User: What chemical problem does this MarR family winged helix-turn-helix transcriptional regulator pose for a 69-residue minibinder?

The target sequence: MQQCHSDSIGRLMYMGTMALKKYLESRLRPYGLTAEQFQVLKNLSMNGGLPQSVVGEAVSKSPANITRILDRLEKKDYLERRDNPNDRRSSLVYLTNAGRDLMDKLLIELADLEEQVTKGIPAGNLAIMRNSLLQVLKNLDSYNNDGGTQE

The starting binder: EFFFSLKPKQLKKILRRAAKKVLNKLKNPEDKKALKEILKAIKTSKGSKKSLQKIARRFKAIIKYIKKQ

Here is the predicted structure of the unmutated complex.
């Protein structure tokens, strides 16, 4: 993390997000995974089979990007595509046994990640921080949906 | 969400599955006993995130010990 010189709330949220991503990727490096590859596998581990378009939407990736991510994970034998019995034009994406074993290990490894990141913050302060961030997200959702009009 | 909270119910299911898979592959009786204790702890857990995270740390420590042998 680079030095923080001026600490607006917006800058702190941006820097926090960047630092969290960097930390997650350092924890994923021994497994040869990027954060987006982890996100795809995580969504599949929480669900049975998912259409490829649904996976792309869940991780906010374009169809071209999700195809490339899925191709790379399939080459690693972490997922496979099967025919969709309800729609022959779409593929269902499943974890392989190897993918499930990897994700079980990773999800256990990372189970206390938030506690590690928030270590030293009293529970009351964490509650205040959570509620404050939720209000910020609510305000931004309102502005983005309403064209940003504010009195 | 890629940076996340894993819900307690999900963590419990994942822990049980991983511990059973390791137990089925083990040959050493002492290692098997340690994993059986993990499975018992999962079963009797209140299911809180904190209690399951403690069990997860115990499981990881046991796996690390077994791999060093």
């Amino acid at each position: 993390m680079q030095q923080c010189h001026s600490d607006s709330i917006g800058r702190l949220m941006y820097m926090g997000t960047m630092a969290l991503k960097k930390y997650l990727e350092s924890r994923l490096r021994p497994y040869g995974l990027t954060a987006e590859q982890f996100q795809v596998l995580k969504n599949l581990s929480m669900n049975g089979g998912l259409p490829q378009s649904v996976v792309g939407e869940a991780v906010s990736k374009s169809p071209a990007n999700i195809t490339r991510i899925l191709d790379r994970l399939e080459k690693k034998d972490y997922l496979e595509r099967r025919d969709n019995p309800n729609d022959r034009r779409s593929s269902l994406v499943y974890l392989t046994n190897a993918g499930r074993d990897l994700m079980d290990k990773l999800l256990i490894e990372l189970a206390d990640l938030e506690e590690q990141v928030t270590k030293g913050i009293p529970a009351g302060n964490l509650a205040i921080m959570r509620n404050s961030l939720l209000q910020v997200l609510k305000n931004l959702d309102s502005y983005n949906n309403d064209g940003g009009t504010q009195e | 969400e890629f940076f996340f909270s894993l819900k307690p119910k999900q963590l419990k299911k994942i822990l049980r599955r991983a511990a059973k898979k390791v137990l089925n592959k083990l040959k050493n009786p002492e290692d098997k006993k340690a994993l059986k204790e993990i499975l018992k702890a999962i079963k009797t857990s209140k299911g809180s995130k904190k209690s399951l995270q403690k069990i997860a740390r115990r499981f990881k420590a046991i796996i690390k010990y077994i791999k060093k042998q």

Expert: The site is helical and mixes hydrophobic side chains with many charged ones, so a binder must cover greasy surface without stranding charges away from water. The starting binder approaches with its N-terminal loop and helices 1 and 3. All structures and binding effects here are computed, not measured in a laboratory. Each design is compared with the template, the best binder so far.

User: I'd welcome your opinion on whether F4Y with L15V pushes affinity up or down.

Expert: Down, by prediction. In the loop, Tyr4 keeps the target's Phe38 but trades Leu110 for Leu24, while Val15 in helix 1 still meets target Ile108. The added hydroxyl or the shorter side chain could be responsible.

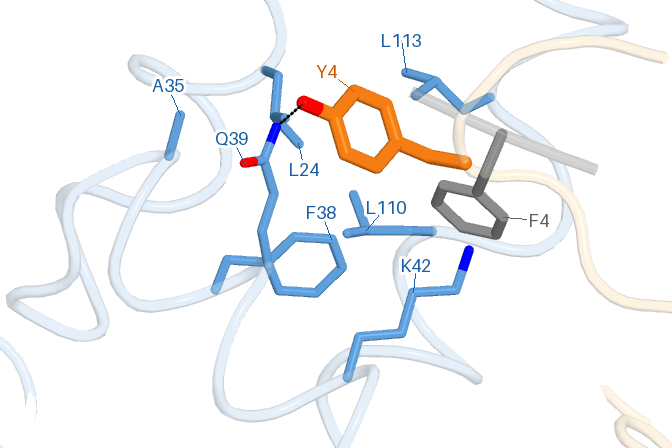
F4Y near target Leu24, Phe38 and Leu110, with the old side chain gray, the new one orange and target residues blue. Dashes in these pictures mark polar contacts in a single prediction; the text counts only contacts that most of the models share.

User: Good or bad for binding: L11Y, L15M, K49G and A56L?

Expert: Bad, the model says. Tyr11 and Met15 keep their target partners, Ala111 and Ile108. In helix 3, Leu56 reaches target Ala111 and Gly49 gives up only faint contacts. New salt bridges even appear, so contacts don't explain the loss.

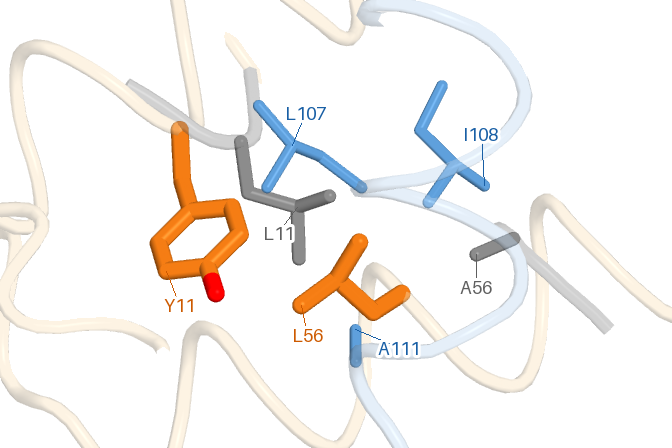
L11Y and A56L beside target Leu107, Ile108 and Ala111.

User: Can you tell me whether F3D, Q10F, K60R and K67W together improve or worsen binding?

Expert: Neither; the prediction looks neutral, so the template stays. Asp3 abandons the target's Leu20 and Leu24, but Phe10 spreads across its Ser45, Met46 and Leu107, and Arg60 pairs with its Asp112. Trp67 removes a charge near target Lys105. Gains and losses may cancel.

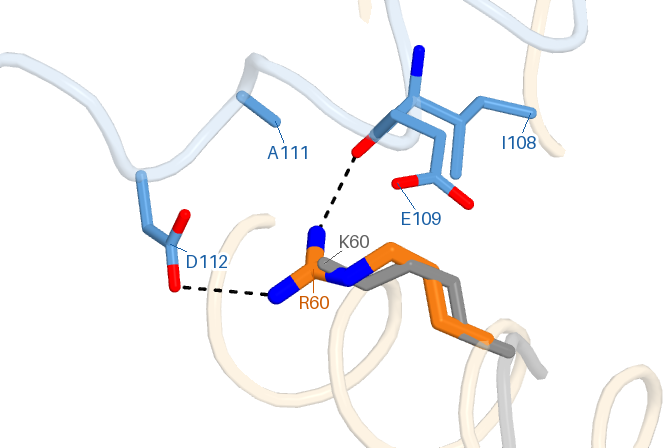
K60R with target Ile108, Glu109 and Asp112.

User: Could F4Y with R17H weaken the interaction?

Expert: Yes, it likely weakens it greatly. The model cannot place this binder reliably. In the template, helix 1's Arg17 forms a salt bridge with target Asp104, which a shorter, mostly neutral histidine would struggle to keep, though Tyr4 may share the blame.

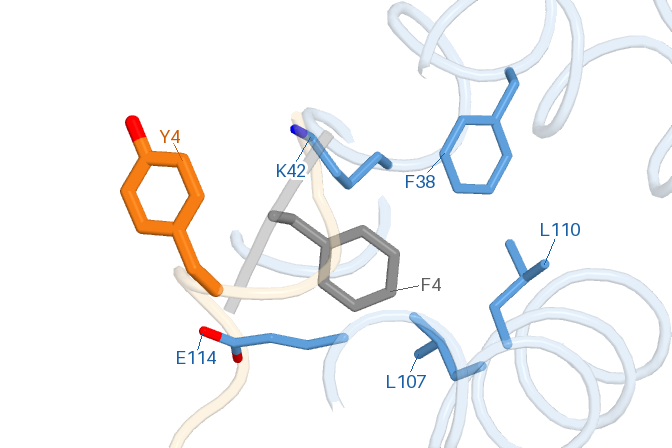
F4Y near target Phe38, Leu107 and Leu110.

User: Do K49R and K60H push affinity up or down?

Expert: Down, as computed. Arg49 finds no lasting partner, and His60 moves from target Ile108 to Glu109. Uncovering that isoleucine may be the cost.

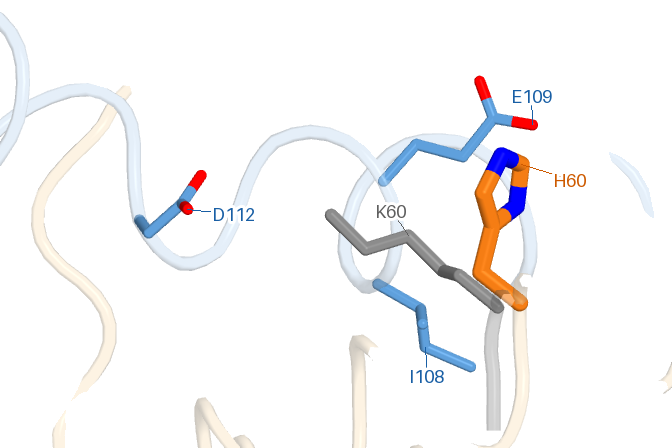
K60H beside target Ile108, Glu109 and Asp112.

User: Good or bad for binding: Q53I?

Expert: Good, by prediction, and it becomes the template. Gln53 in helix 3 hydrogen-bonds to the backbone of target Ala111; isoleucine instead lies against Ala111, Asp112 and Glu115, and the binder's Arg57 gains a salt bridge to that glutamate. Even acidic residues offer carbon surface, and covering it apparently outweighs the lost hydrogen bond.

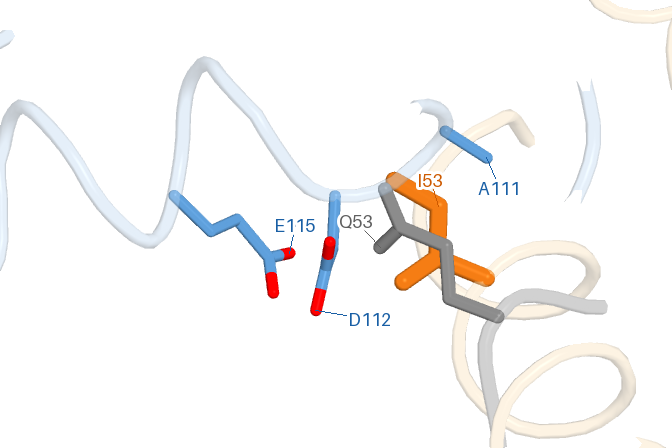
Q53I against target Ala111, Asp112 and Glu115.

User: Does I53L improve or worsen binding?

Expert: Neither, in the model, so Ile53 stays. Leucine still covers target Ala111 and Asp112, though it misses Glu115 and the binder's Arg57 loses its bridge to Asp112. Either hydrophobic shape seems adequate.

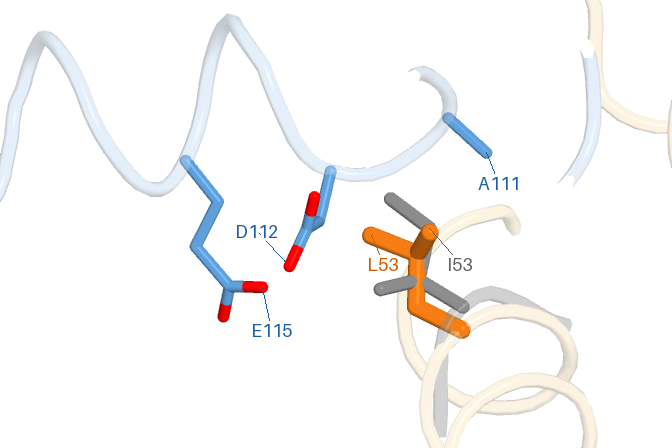
I53L against target Ala111, Asp112 and Glu115.

User: Could F3Q, F4Y, R17H and K60Y weaken the interaction?

Expert: Yes, severely, by prediction; no dependable complex emerges. Phe3 and Phe4 only graze the target in the current template, so suspicion falls more on Arg17's bridge to target Asp104 and Lys60's contact with target Ile108.

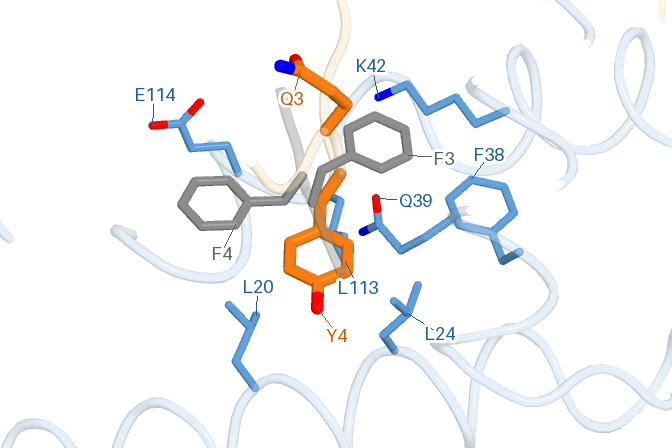
F4Y and F3Q near target Leu24, Lys42 and Leu113.

User: What's your opinion of L6V with K21L: affinity up or down?

Expert: Predicted down. Val6 keeps target Leu107 but loses Met46. In helix 1, Leu21 cannot replace lysine's salt bridge to target Asp101, a plausible cause, though not an isolated one.

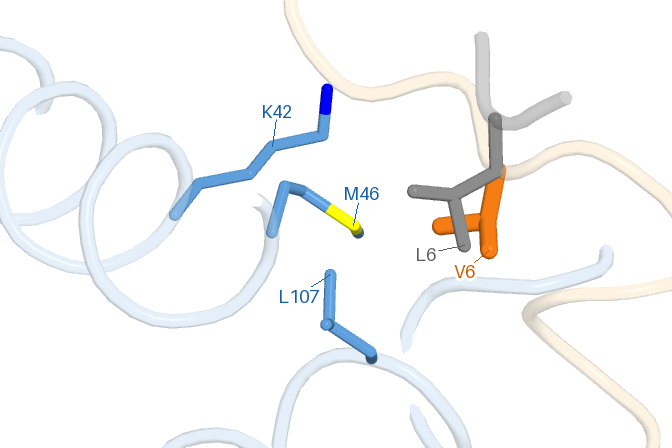
L6V near target Lys42, Met46 and Leu107.

User: Good or bad for binding: F3H, L6K, I14T and R17F?

Expert: Very bad, says the model, which finds no convincing placement. Polar residues replace Leu6 and Ile14, both of which cover target Leu107, and phenylalanine cannot form Arg17's salt bridge. Any of these could contribute.

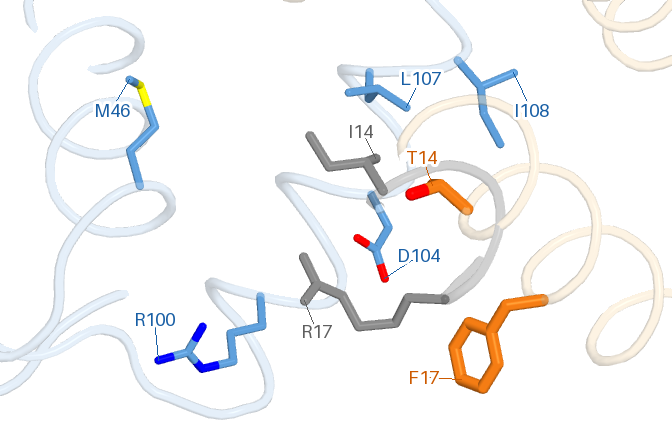
I14T and R17F near target Arg100, Asp104, Leu107 and Ile108.

User: Can you tell me whether F3E, I14L, L15R and K60M improve or worsen binding?

Expert: They are predicted to worsen it sharply, leaving the binding mode uncertain. The binder's Ile14, Leu15 and Lys60 all touch target Ile108, so its surroundings change on several sides at once. Arginine may be especially awkward against that nonpolar surface.

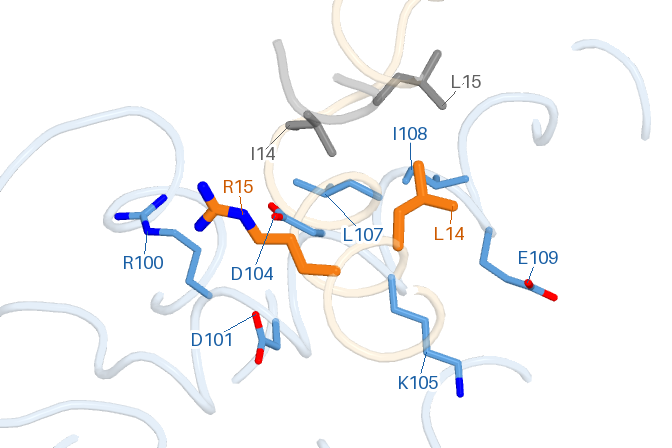
I14L and L15R near target Asp104, Leu107 and Ile108, with the variant laid onto the earlier design's pose.

User: Could F59I weaken the interaction?

Expert: Yes, the expected loss is large. Phe59 in helix 3 rests on target Ile108, which the smaller isoleucine scarcely reaches. The binder's Lys60 also slips off Ile108, and its Lys21 loses close contact with target Asp101, suggesting that the ring supports the wider interface.

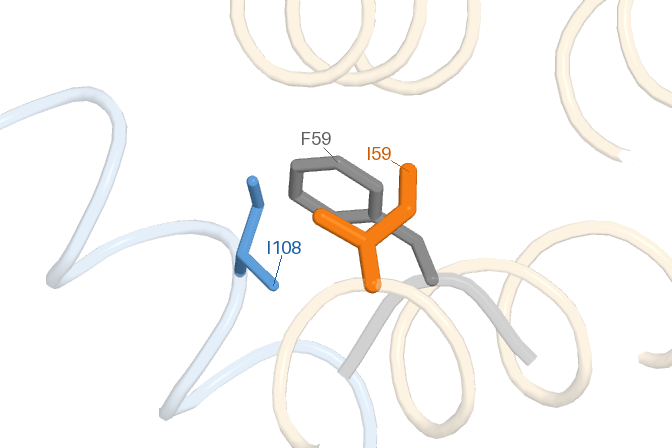
F59I beside target Ile108.

User: Would F3Y with I14V push affinity up or down?

Expert: Neither direction, the model suggests, so neither is kept. Tyr3 reaches target Leu24 and Gln39, while Val14 retains isoleucine's contacts with target Asp104, Leu107 and Ile108. A smaller branched side chain seems tolerable in this pairing.

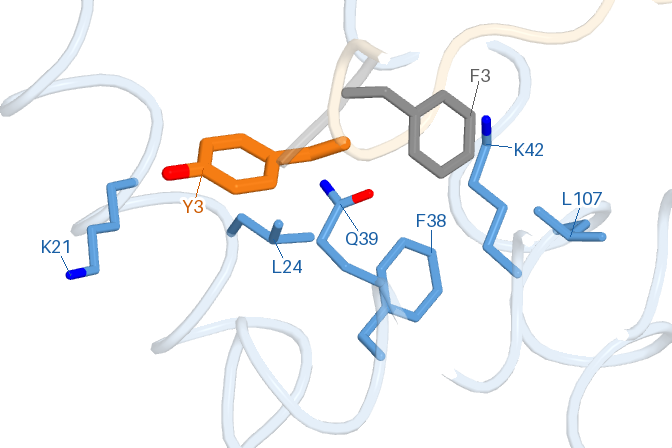
F3Y near target Leu24, Gln39 and Lys42.

User: Good or bad for binding: E1S, F2S, F3Y and R57K?

Expert: Neither good nor bad, as computed, and the template stands. Ser1 loses a backbone hydrogen bond to target Gln39; Ser2 leaves target Leu20 and Leu24 but makes one to Lys42. Tyr3 takes over Leu24, perhaps compensating, and Lys57 keeps the bridge to target Glu115.

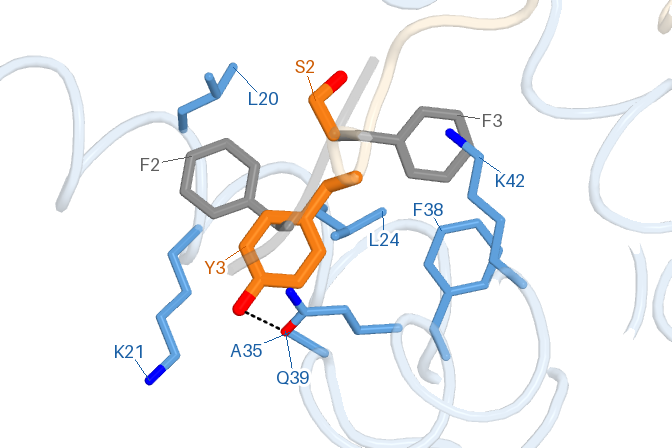
F3Y and F2S near target Leu20, Leu24, Gln39 and Lys42.

User: Does R57H improve or worsen binding?

Expert: Neither; it is modelled as neutral and isn't carried forward. Histidine gives up salt bridges to target Asp112 and Glu115, so these seem dispensable, perhaps because water competes well for those charges.

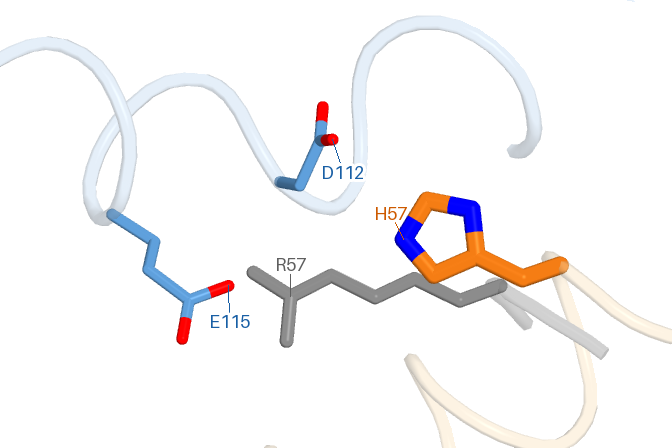
R57H beside target Asp112 and Glu115.

User: Could R17M weaken the interaction?

Expert: Yes, greatly, by prediction. Arg17 lies along target Arg100, despite their like charges, and bridges to Asp104. Methionine holds neither, and the binder's Lys21 loses close contact with target Asp101. This lone mutation suggests the arginine is an anchor that length alone cannot replace.

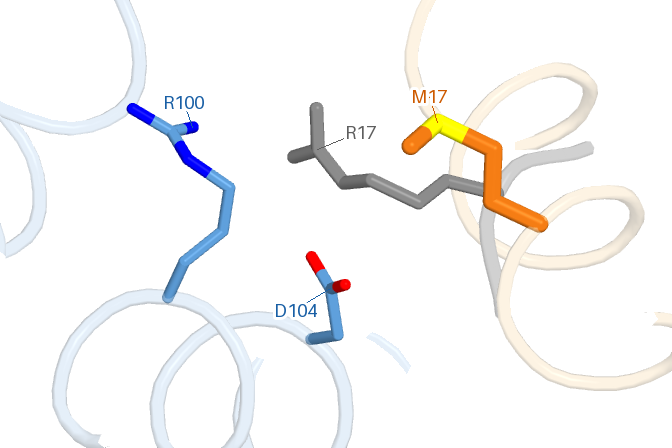
R17M beside target Arg100 and Asp104.

User: Do E1S and F2G push affinity up or down?

Expert: Neither direction, as modelled, so the template is unchanged. Ser1 lets go of target Gln39, and Gly2 hydrogen-bonds through its backbone to target Lys42. The binder's Phe3 covers target Leu24 in place of Phe2, so the loop appears able to rearrange.

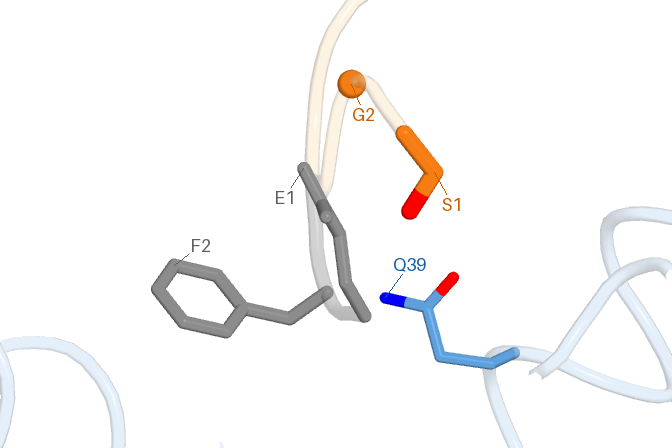
F2G and E1S near target Gln39, with the old binder laid onto the new pose.

User: Good or bad for binding: F2S, F3Y, L6V and K60R?

Expert: Good, by prediction, and all four enter the template. Ser2's backbone bonds to target Lys42, Tyr3 covers target Leu20, Lys21, Leu24 and Gln39, and Val6 adds Lys42 to leucine's contacts. The binder's Phe4 gains target Leu24 and Val117. Arg60 hydrogen-bonds to the backbone of target Ile108 and Glu109 and bridges to Asp112. Each mutation has appeared in a design that brought no gain, so the combination may matter.

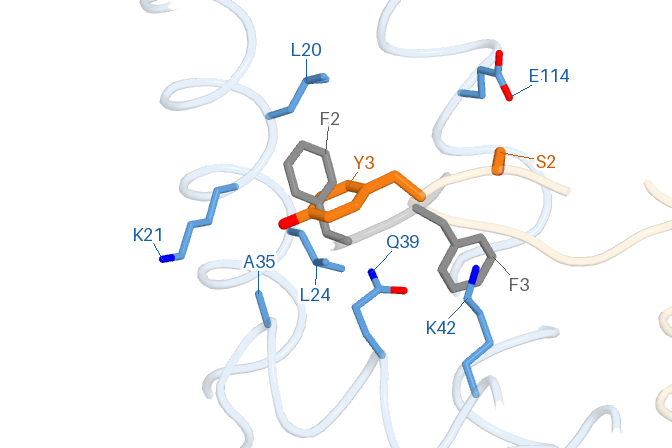
F3Y and F2S near target Leu20, Leu24, Gln39 and Lys42.

User: Can you tell me whether K7P with R57K improves or worsens binding?

Expert: The model says it improves it, making this the template. Pro7 just brushes target Met46, which lysine did not hold. Lys57 keeps the bridge to target Asp112 but drops Glu115, which the binder's Ile53 now touches. Proline may stiffen the loop, but the contacts don't settle the cause.

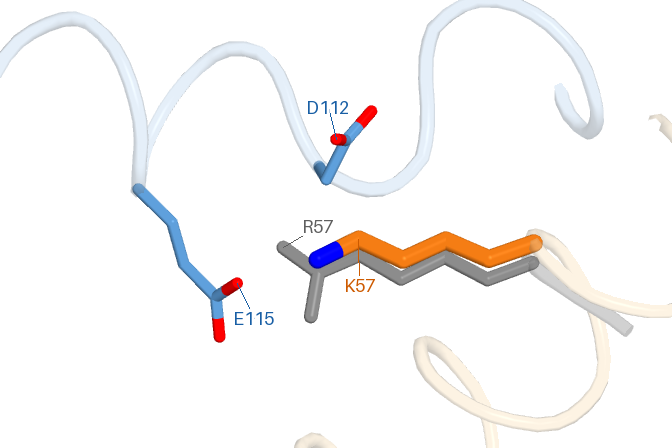
R57K beside target Asp112 and Glu115.

User: Which design is best overall?

Expert: That one, carrying F2S, F3Y, L6V, K7P, Q53I, R57K and K60R. Its predicted binding is far better than the starting binder's, with a confidently modelled interface.

Its sequence: ESYFSVPPKQLKKILRRAAKKVLNKLKNPEDKKALKEILKAIKTSKGSKKSLIKIAKRFRAIIKYIKKQ

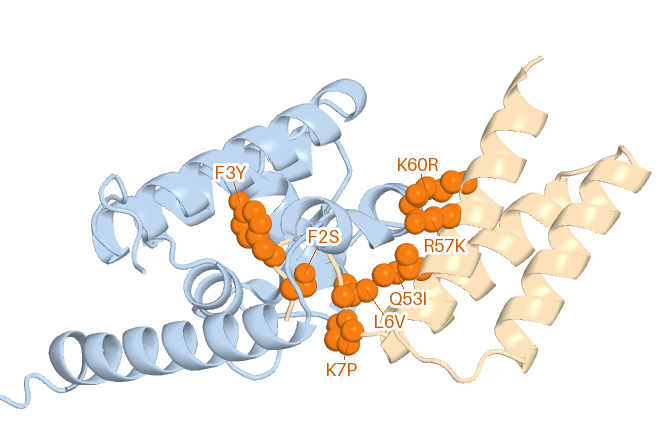
The whole final complex, with the target pale blue, the binder pale orange and side chains that differ from the start as orange spheres.

User: So what does this target want from a binder?

Expert: The predictions favor a hydrophobic center flanked by positive charges. The binder's Phe59, alongside Ile14 and Leu15, covers target Ile108, and Arg17 pairs with target Asp104. Position 53 prefers isoleucine or leucine over target Ala111. With less certainty, since they changed only in combinations, Lys21 suits target Asp101 and Arg60 suits target Asp112.

In the loop, the predictions favor aromatic rings at positions 3 and 4 over target Leu20 and Leu24, a hydrophobic residue at 6 against Met46 and Leu107, and backbone hydrogen bonds to Gln39 and Lys42. Binder positions 1, 2 and 57 look forgiving.

Above all, they argue against replacing Arg17 or shrinking Phe59. Tyrosine at 4 and polar residues at 6, 14 or 15 also warrant caution, as they appear only in combinations predicted to bind worse.